Reshaping a nanobody against a putative lumazine-binding protein

The target is a putative lumazine-binding protein from Pseudomonadota bacteria, and the chain used here may be just one domain of it. The site spans strands, helices and loops, with hydrophobic patches bordered by charged and polar side chains. All structures and binding effects below are model predictions, so experiments might tell a different story.

Target sequence: MNEIQTIATAINGYFDLMYEADDSRFPDVFHEASLIHGLREGKLTAWSASEFRDVMRNRPSPASLKSPRDQEILSIEHTLPDLASAKVRVRIGQIGFLDHLTYHRVDGKWLVTSKAFHVAQIFPTGS

Starting nanobody: QVQLQESGGGLVQPGGSLRLSCAASGFTFPPDVMGWFRQAPGKEREFVAASNRLISTTNYADSVKGRFTISTDNAKNTVYLQMNSLNSGDTAVYYCAATWAFGDYESNPKVYKYWGQGTQVTVSS

The two are predicted to dock like this:
């Protein structure tokens, strides 16, 4: 499997985490030092990995709500042996996000070390 | 420890108004969604209104549209429910609730992990 396919496999693990919210899988996807940035009411907010993990623990998963699953890898850029980036979209409930993900290979694993997200789409009720 | 504290309940005559408040504290980061539910004796808890800061939306139950208005004071992490033209069907315990982003799933109480203790609203004839 080439490195792009290996990174795509890591991204599919990210999608599974977003949909299932299986807390035991969080360290397989996010490095503990990662930061998650996004806008809320036009203001930039930043969450640590542990804060984002707590958010996921404190809400039902999209899977548990039988939410439609909708996700896509838009691009992967493998720039150095241990550094990559990806742009993806992912649906959480009614909200479609566009995510910019930075990956590092740490101890042989591709882990998210930075996530920047933005609301990109609101899905219609019932879709 | 996370706390949601409702206030503003009480007795009111039909046609009257009340304003409920809910102050959120103890969150490491503010919730995206704050909402109101109510429960009358012998009935299931029902959705009243919600405000979602991530997508800048408000949603209302059909039974309160045009009479109730949800609003927020972000500086105080407080959500309000202005209730006008009250009738006997509005008598209930009103609960504040909070969670992070799900769009129209906000009417589903299972989406909310944090709940206040409730405040009684009684519309007496």
């Amino acid at each position: 499997m080439n490195e792009i396919q290996t990174i795509a496999t890591a991204i599919n693990g990210y999608f599974d985490l977003m949909y299932e919210a299986d807390d035991s899988r969080f360290p397989d996807v996010f490095h503990e030092a990662s930061l998650i940035h996004g806008l809320r009411e036009g203001k930039l907010t930043a969450w640590s990995a542990s804060e984002f993990r707590d958010v996921m623990r404190n809400r039902p998963s999209p899977a548990s709500l039988k939410s439609p699953r909708d996700q896509e890898i838009l691009s992967i850029e493998h720039t150095l042996p241990d550094l990559a980036s990806a742009k993806v979209r992912v649906r959480i409930g009614q909200i479609g996000f566009l995510d910019h993900l930075t990956y590092h290979r740490v101890d042989g694993k591709w882990l998210v070390t930075s996530k920047a997200f933005h609301v990109a789409q609101i899905f219609p009720t019932g879709s | 420890q996370v706390q949601l504290q409702e206030s503003g309940g009480g007795l009111v005559q039909p046609g009257g108004s009340l304003r409920l408040s809910c102050a959120a504290s103890g969150f490491t980061f503010p919730p995206d969604v704050m909402g109101w539910f109510r429960q009358a004796p012998g009935k299931e808890r029902e959705f009243v209104a919600a405000s979602n800061r991530l997508i800048s939306t408000t949603n209302y139950a059909d039974s309160v549209k045009g009479r109730f208005t949800i609003s927020t004071d972000n500086a105080k992490n407080t959500v309000y429910l202005q209730m006008n033209s009250l009738n006997s069907g509005d008598t209930a315990v009103y609960y504040c609730a909070a969670t992070w982003a799900f769009g129209d799933y906000e009417s589903n109480p299972k989406v909310y992990k944090y709940w206040g203790q409730g405040t009684q609203v009684t519309v007496s004839s």

Residues are numbered sequentially along each chain, not by an antibody scheme. At the start, the nanobody's CDR1 lies against target W47, E51 and V55, and its D32 forms a salt bridge with target R40. CDR2 covers a hydrophobic strand surface around target F97 and V119, while CDR3 reaches from target W47 past L65 to T125. All substitutions are in the nanobody. Each mutant is built on and compared with the reference, the best design so far, which is initially the starting nanobody.

The first mutant, F29Y/F102L/G103R, ranks far lower than the reference. In the reference, F29 of CDR1 rests against target W47, E51 and V55. In CDR3, F102 nestles among target R59, P62, L65, I92 and G93, and G103 grazes target Q94 and I95. The mutant has no reliable binding geometry, so its contacts cannot tell us which substitution is responsible.

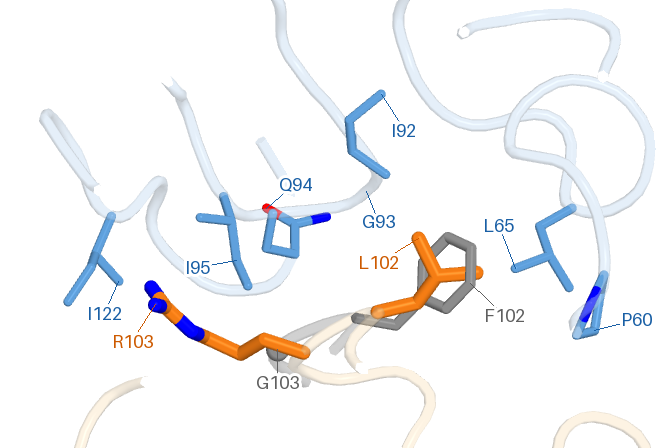
F102L and G103R near target L65, I92, Q94 and I95, with old side chains in gray, new ones in orange and target residues in blue. Each close-up shows one of several predicted models, with close polar atoms joined by dashes; some don't hold up in repeat predictions, and the text doesn't count them.

With A101G/Y105D/N108D, all in CDR3, predicted affinity decreases. Y105 originally lies across target L65, S67 and G93, whereas A101 and N108 make only glancing contacts. None of the replacements keeps a steady hold on the target, and the nanobody's D104 loses its backbone hydrogen bond to target Q94. Trading a broad ring for a short, charged side chain beside a leucine is a plausible cause, though it is not tested alone.

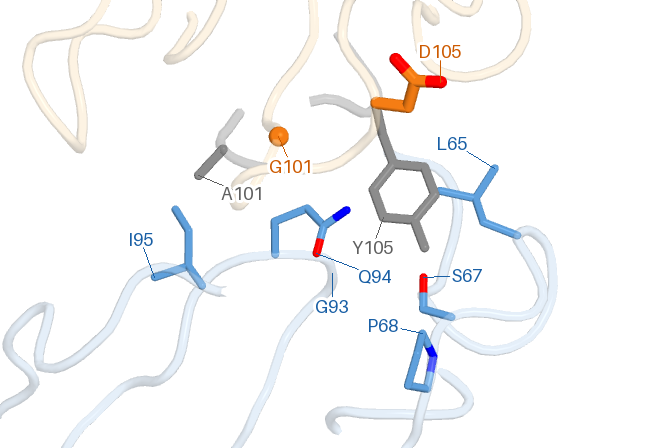
Y105D and A101G with target L65, S67, G93 and I95.

R53G/F102V/D104N is inferior by the score. In CDR2, glycine keeps only a trace of the contact R53 had with target E41. Valine at 102 no longer reaches target R59, P62 or L65, and N104 retains the hydrogen bond to target T125 but not the one to Q94. Although the nanobody's W100 picks up target N58 and R59, its Y105 and V111 lose contacts. Valine may be too short for the space the ring occupied.

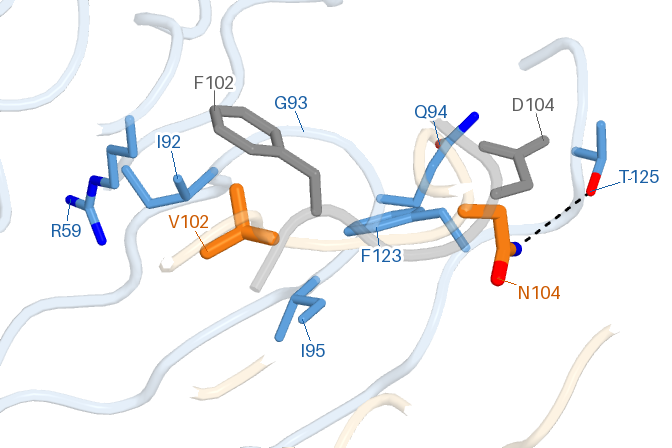
F102V and D104N with target R59, I92, Q94 and T125.

L54Q/A101Y/G103F is predicted to destabilize the complex severely. L54 of CDR2 normally sits against target R40, F97 and V119, and glutamine brings a polar amide to that largely greasy patch. The other substitutions put large rings where small CDR3 residues skim target I95. Either mismatch could matter, but no dependable arrangement emerges to distinguish them.

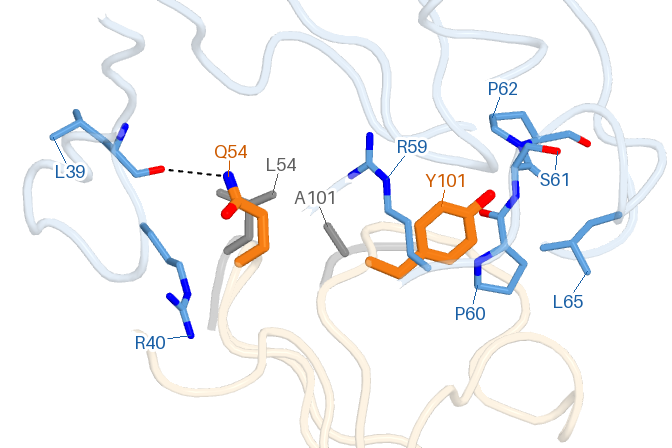
L54Q and A101Y with target L39, R40, R59 and P62.

R53L on its own ranks about level with the reference, which stays in place. Leucine leans on target E41 as arginine did, and the backbone at the nanobody's P30 and P31 gains hydrogen bonds to target R40, with no net benefit. Despite the neighbouring glutamate, position 53 does not appear to need a positive charge.

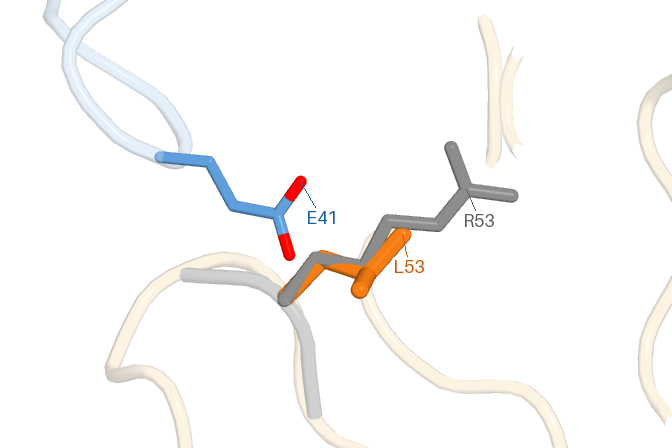
R53L beside target E41.

For L54V, predicted affinity decreases. The leucine's contacts with target R40, F97 and V119 give way to an uncertain placement of the nanobody. Valine is also hydrophobic, but it is shorter and branches closer to the backbone, which suggests that this patch selects for shape as well as greasiness.

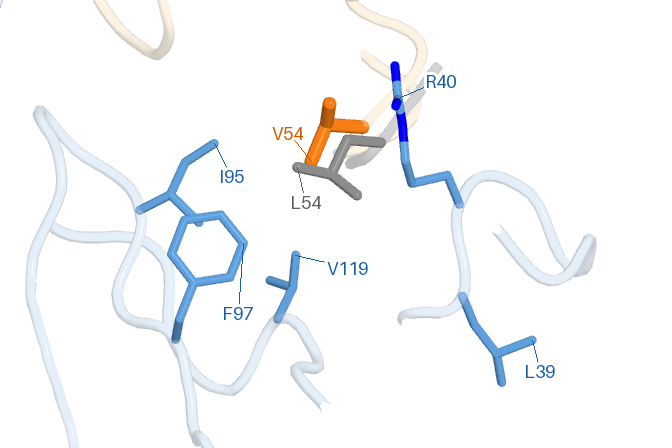
L54V with target R40, I95, F97 and V119.

L54Y/I55Q/K110H ranks far lower. I55 ordinarily extends the hydrophobic contact of L54 across target I95, V119 and I122, while K110 in CDR3 only brushes target P60. The model cannot place this mutant with any certainty. Adding polar groups at both CDR2 positions probably suits the strand surface poorly, although the individual effects are unresolved.

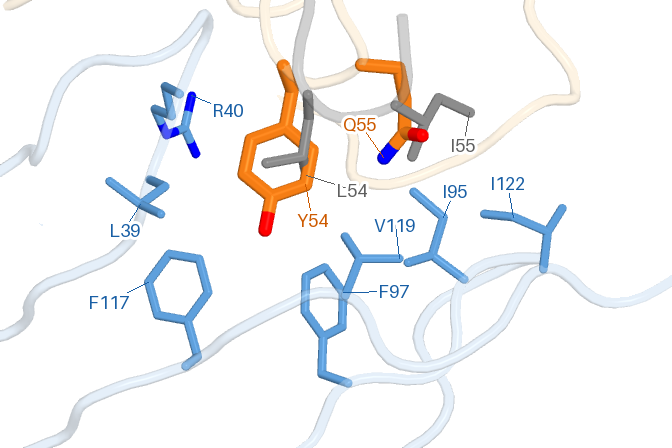
L54Y and I55Q with target I95, F97, V119 and I122.

The single substitution G103R is far inferior by the score. Glycine makes only faint contact with target Q94 and I95, yet arginine in its place leaves no convincing docked structure. The loop may need glycine's backbone flexibility, or there may be no room for a side chain. This change could by itself account for the first mutant's result, and it shows that a residue with little contact is not necessarily free to vary.

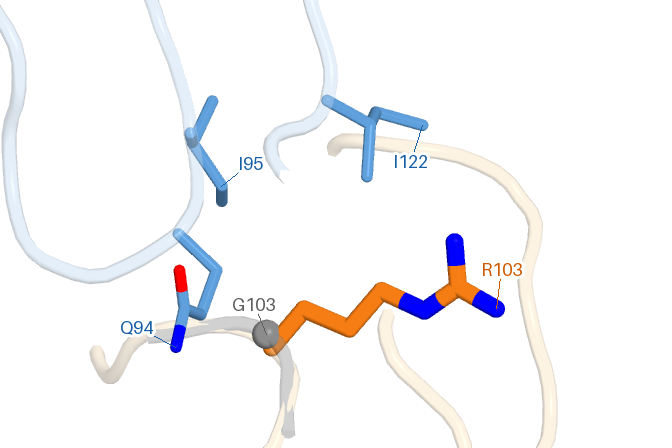
G103R with target Q94, I95 and I122.

L54E/W100M/F102D sharply decreases predicted affinity. It puts carboxylates at two hydrophobic contacts and removes the CDR3 tryptophan that lies against target W47 and V55. Target R40 and R59 are near the new acids, but no well-defined complex results. Burying charge is costly, which may contribute here.

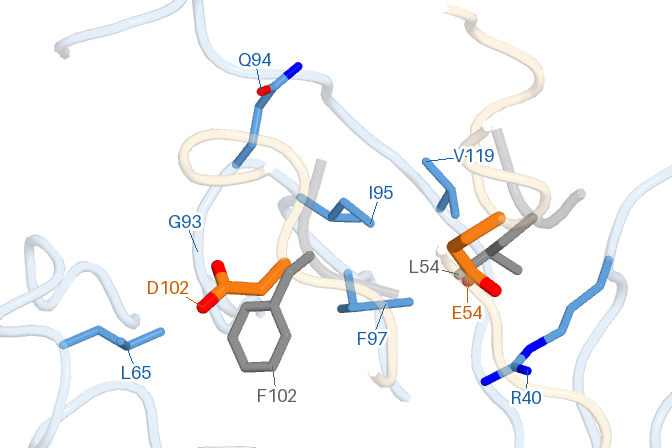
F102D and L54E with target R40, L65, F97 and V119.

F102W/G103T/K110M also falls far down the ranking. It enlarges the ring beside target L65 and I92, adds a branched side chain near Q94, and removes a charge near P60. The predicted geometry is too uncertain to interpret. Since this mutant also replaces G103, it does not show whether tryptophan alone would be tolerated at 102.

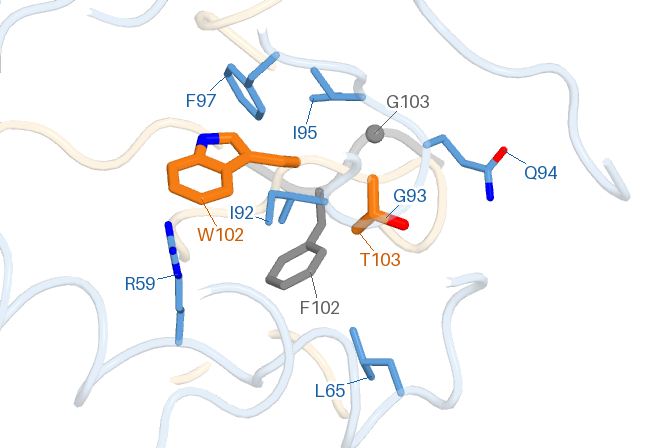
F102W and G103T with target R59, L65, I92 and Q94.

L54W is predicted to destabilize the complex. Where leucine fitted against target R40, F97 and V119, the much larger indole yields no trustworthy binding mode. With both valine and tryptophan ranking lower as single changes, leucine's intermediate size and shape seem to matter.

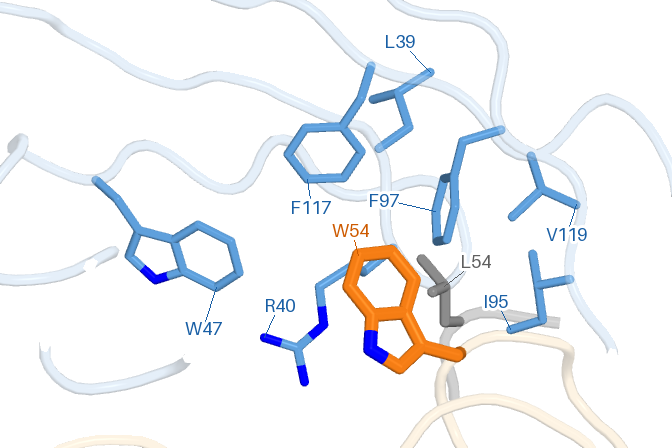
L54W with target R40, W47, F97 and V119.

W100F/D104N/V111R ranks well below the reference, by a large margin. Within CDR3, it shrinks the ring facing target W47 and V55, neutralizes the aspartate that bonds to Q94 and T125, and replaces a valine touching L65. Arginine could be unwelcome beside that leucine and near target R59, but without a settled structure this is conjecture.

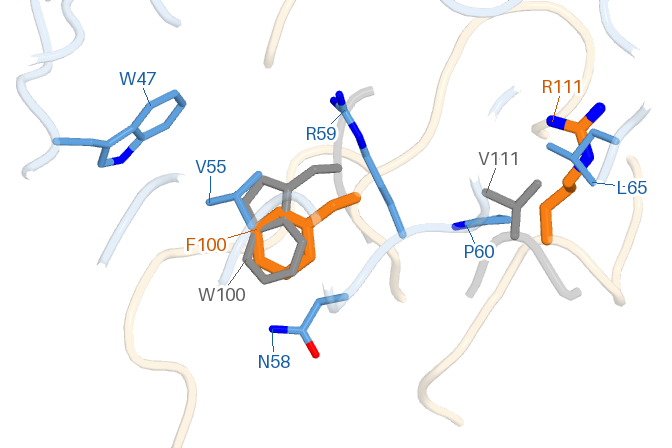
W100F and V111R with target W47, V55, R59 and L65.

F29I/A101G/F102Y is superior by the score and becomes the reference. I29 keeps the contacts with target W47, E51 and V55, and G101 only skims target I95. Y102 preserves the phenylalanine's packing while adding hydrogen bonds to target R59 and the backbone of P60, plus a backbone-to-backbone bond with Q94. Tyrosine seems well suited to a hydrophobic recess with a polar rim, though the gain belongs to the three substitutions together.

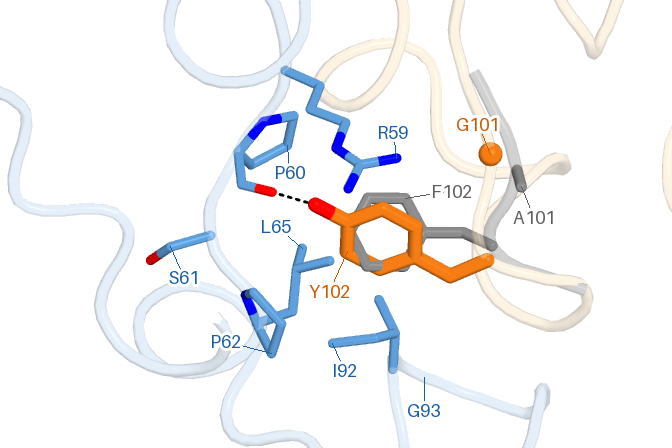
F102Y and A101G with target R59, P60, P62, L65 and I92.

Made on this new reference, Y114K decreases predicted affinity. The CDR3 tyrosine has only slight contact with target N58 in this reference, whereas lysine both presses against it and forms a hydrogen bond. The nanobody's K113 also gains contact with target R59 and P60. These added contacts do not explain the decline.

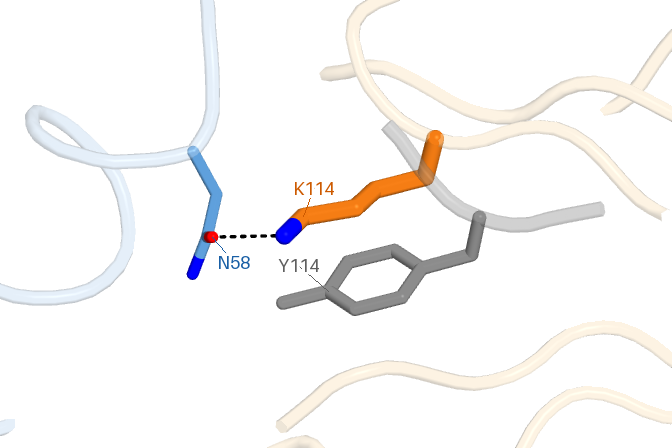
Y114K beside target N58.

R53H/L54F/Y102F ranks lower. H53 stays against target E41, and F54 spreads beyond target F97 and V119 to R40, I95 and F117. F102 keeps its packing and the backbone bond to target Q94, but loses the hydrogen bonds to R59 and P60. This fits a useful role for the tyrosine hydroxyl, although a poorer fit at 54 could also be responsible.

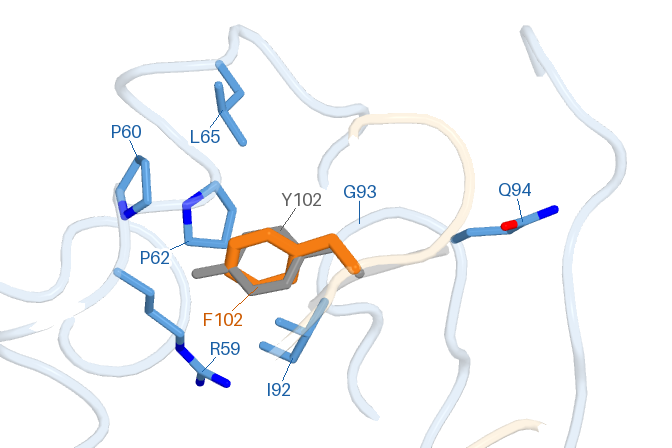
Y102F with target R59, P60, L65 and Q94.

T28S/I55R/W100Y is predicted to destabilize the complex greatly. In CDR1, serine retains little of threonine's contact with target E51. R55 still meets target I95 and I122 but loses V119, while Y100 touches V55 and R59. A few contacts appear elsewhere, but the nanobody's Y102 loses its backbone bond to target Q94 and Y105 leaves target S67. A charge on the hydrophobic strand surface is one likely liability, perhaps compounded by a shift in CDR3.

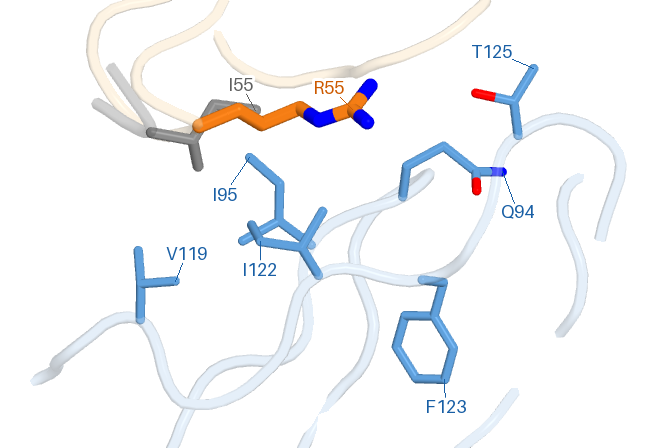
I55R with target I95, V119 and I122.

With I29V, predicted affinity increases, and the substitution is carried forward. Valine remains against target W47 and E51 but gives up V55, while the nanobody's L54 regains contact with target R40. The smaller side chain may let the neighbouring loops settle better, though the contacts alone do not establish why.

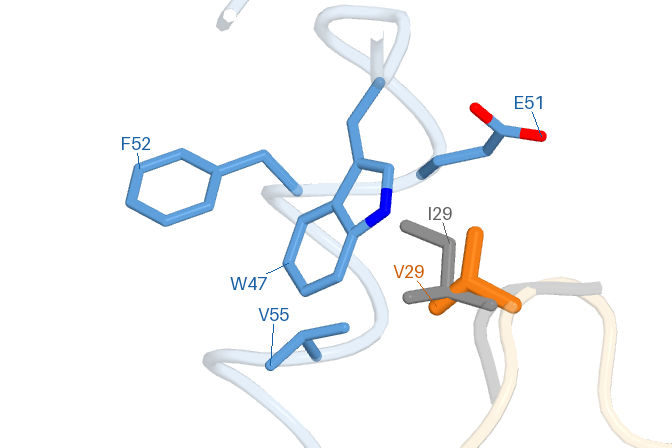
I29V with target W47, E51, F52 and V55.

This is the best design overall. It differs from the start by F29V/A101G/F102Y, ranks far higher than it, and has a confidently predicted interface.

Final nanobody: QVQLQESGGGLVQPGGSLRLSCAASGFTVPPDVMGWFRQAPGKEREFVAASNRLISTTNYADSVKGRFTISTDNAKNTVYLQMNSLNSGDTAVYYCAATWGYGDYESNPKVYKYWGQGTQVTVSS

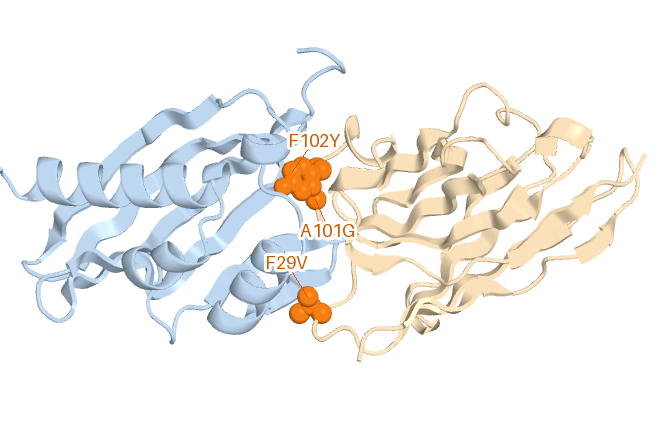
The final complex, with the target in pale blue, the nanobody in pale orange and side chains that differ from the start as orange spheres.

Against this target, the predictions favor closely fitted hydrophobic side chains with polar bonds around their edges. The nanobody's L54 and I55 cover target I95, F97, V119 and I122, with leucine the preferred shape at 54. A compact valine at 29 sits beside target W47 and E51, and W100 meets target W47 and V55. Tyrosine at 102 occupies the recess by target P62, L65 and I92 while bonding to R59 and P60, and Y105 and V111 also cover L65. At the rim, the favored design pairs nanobody D32 with target R40, framework N74 with E41, D104 with T125, and K113 and Y114 with N58. Position 53 accepts leucine as readily as arginine.

The predictions favor keeping glycine at 103, where arginine alone is very costly, and avoid both valine and tryptophan at 54. They also argue against charged or polar replacements at 54 and 55, losing the rings at 102 and 105, and replacing W100, although that evidence comes from combined substitutions. Extra contacts are no guarantee of a higher rank, as Y114K shows.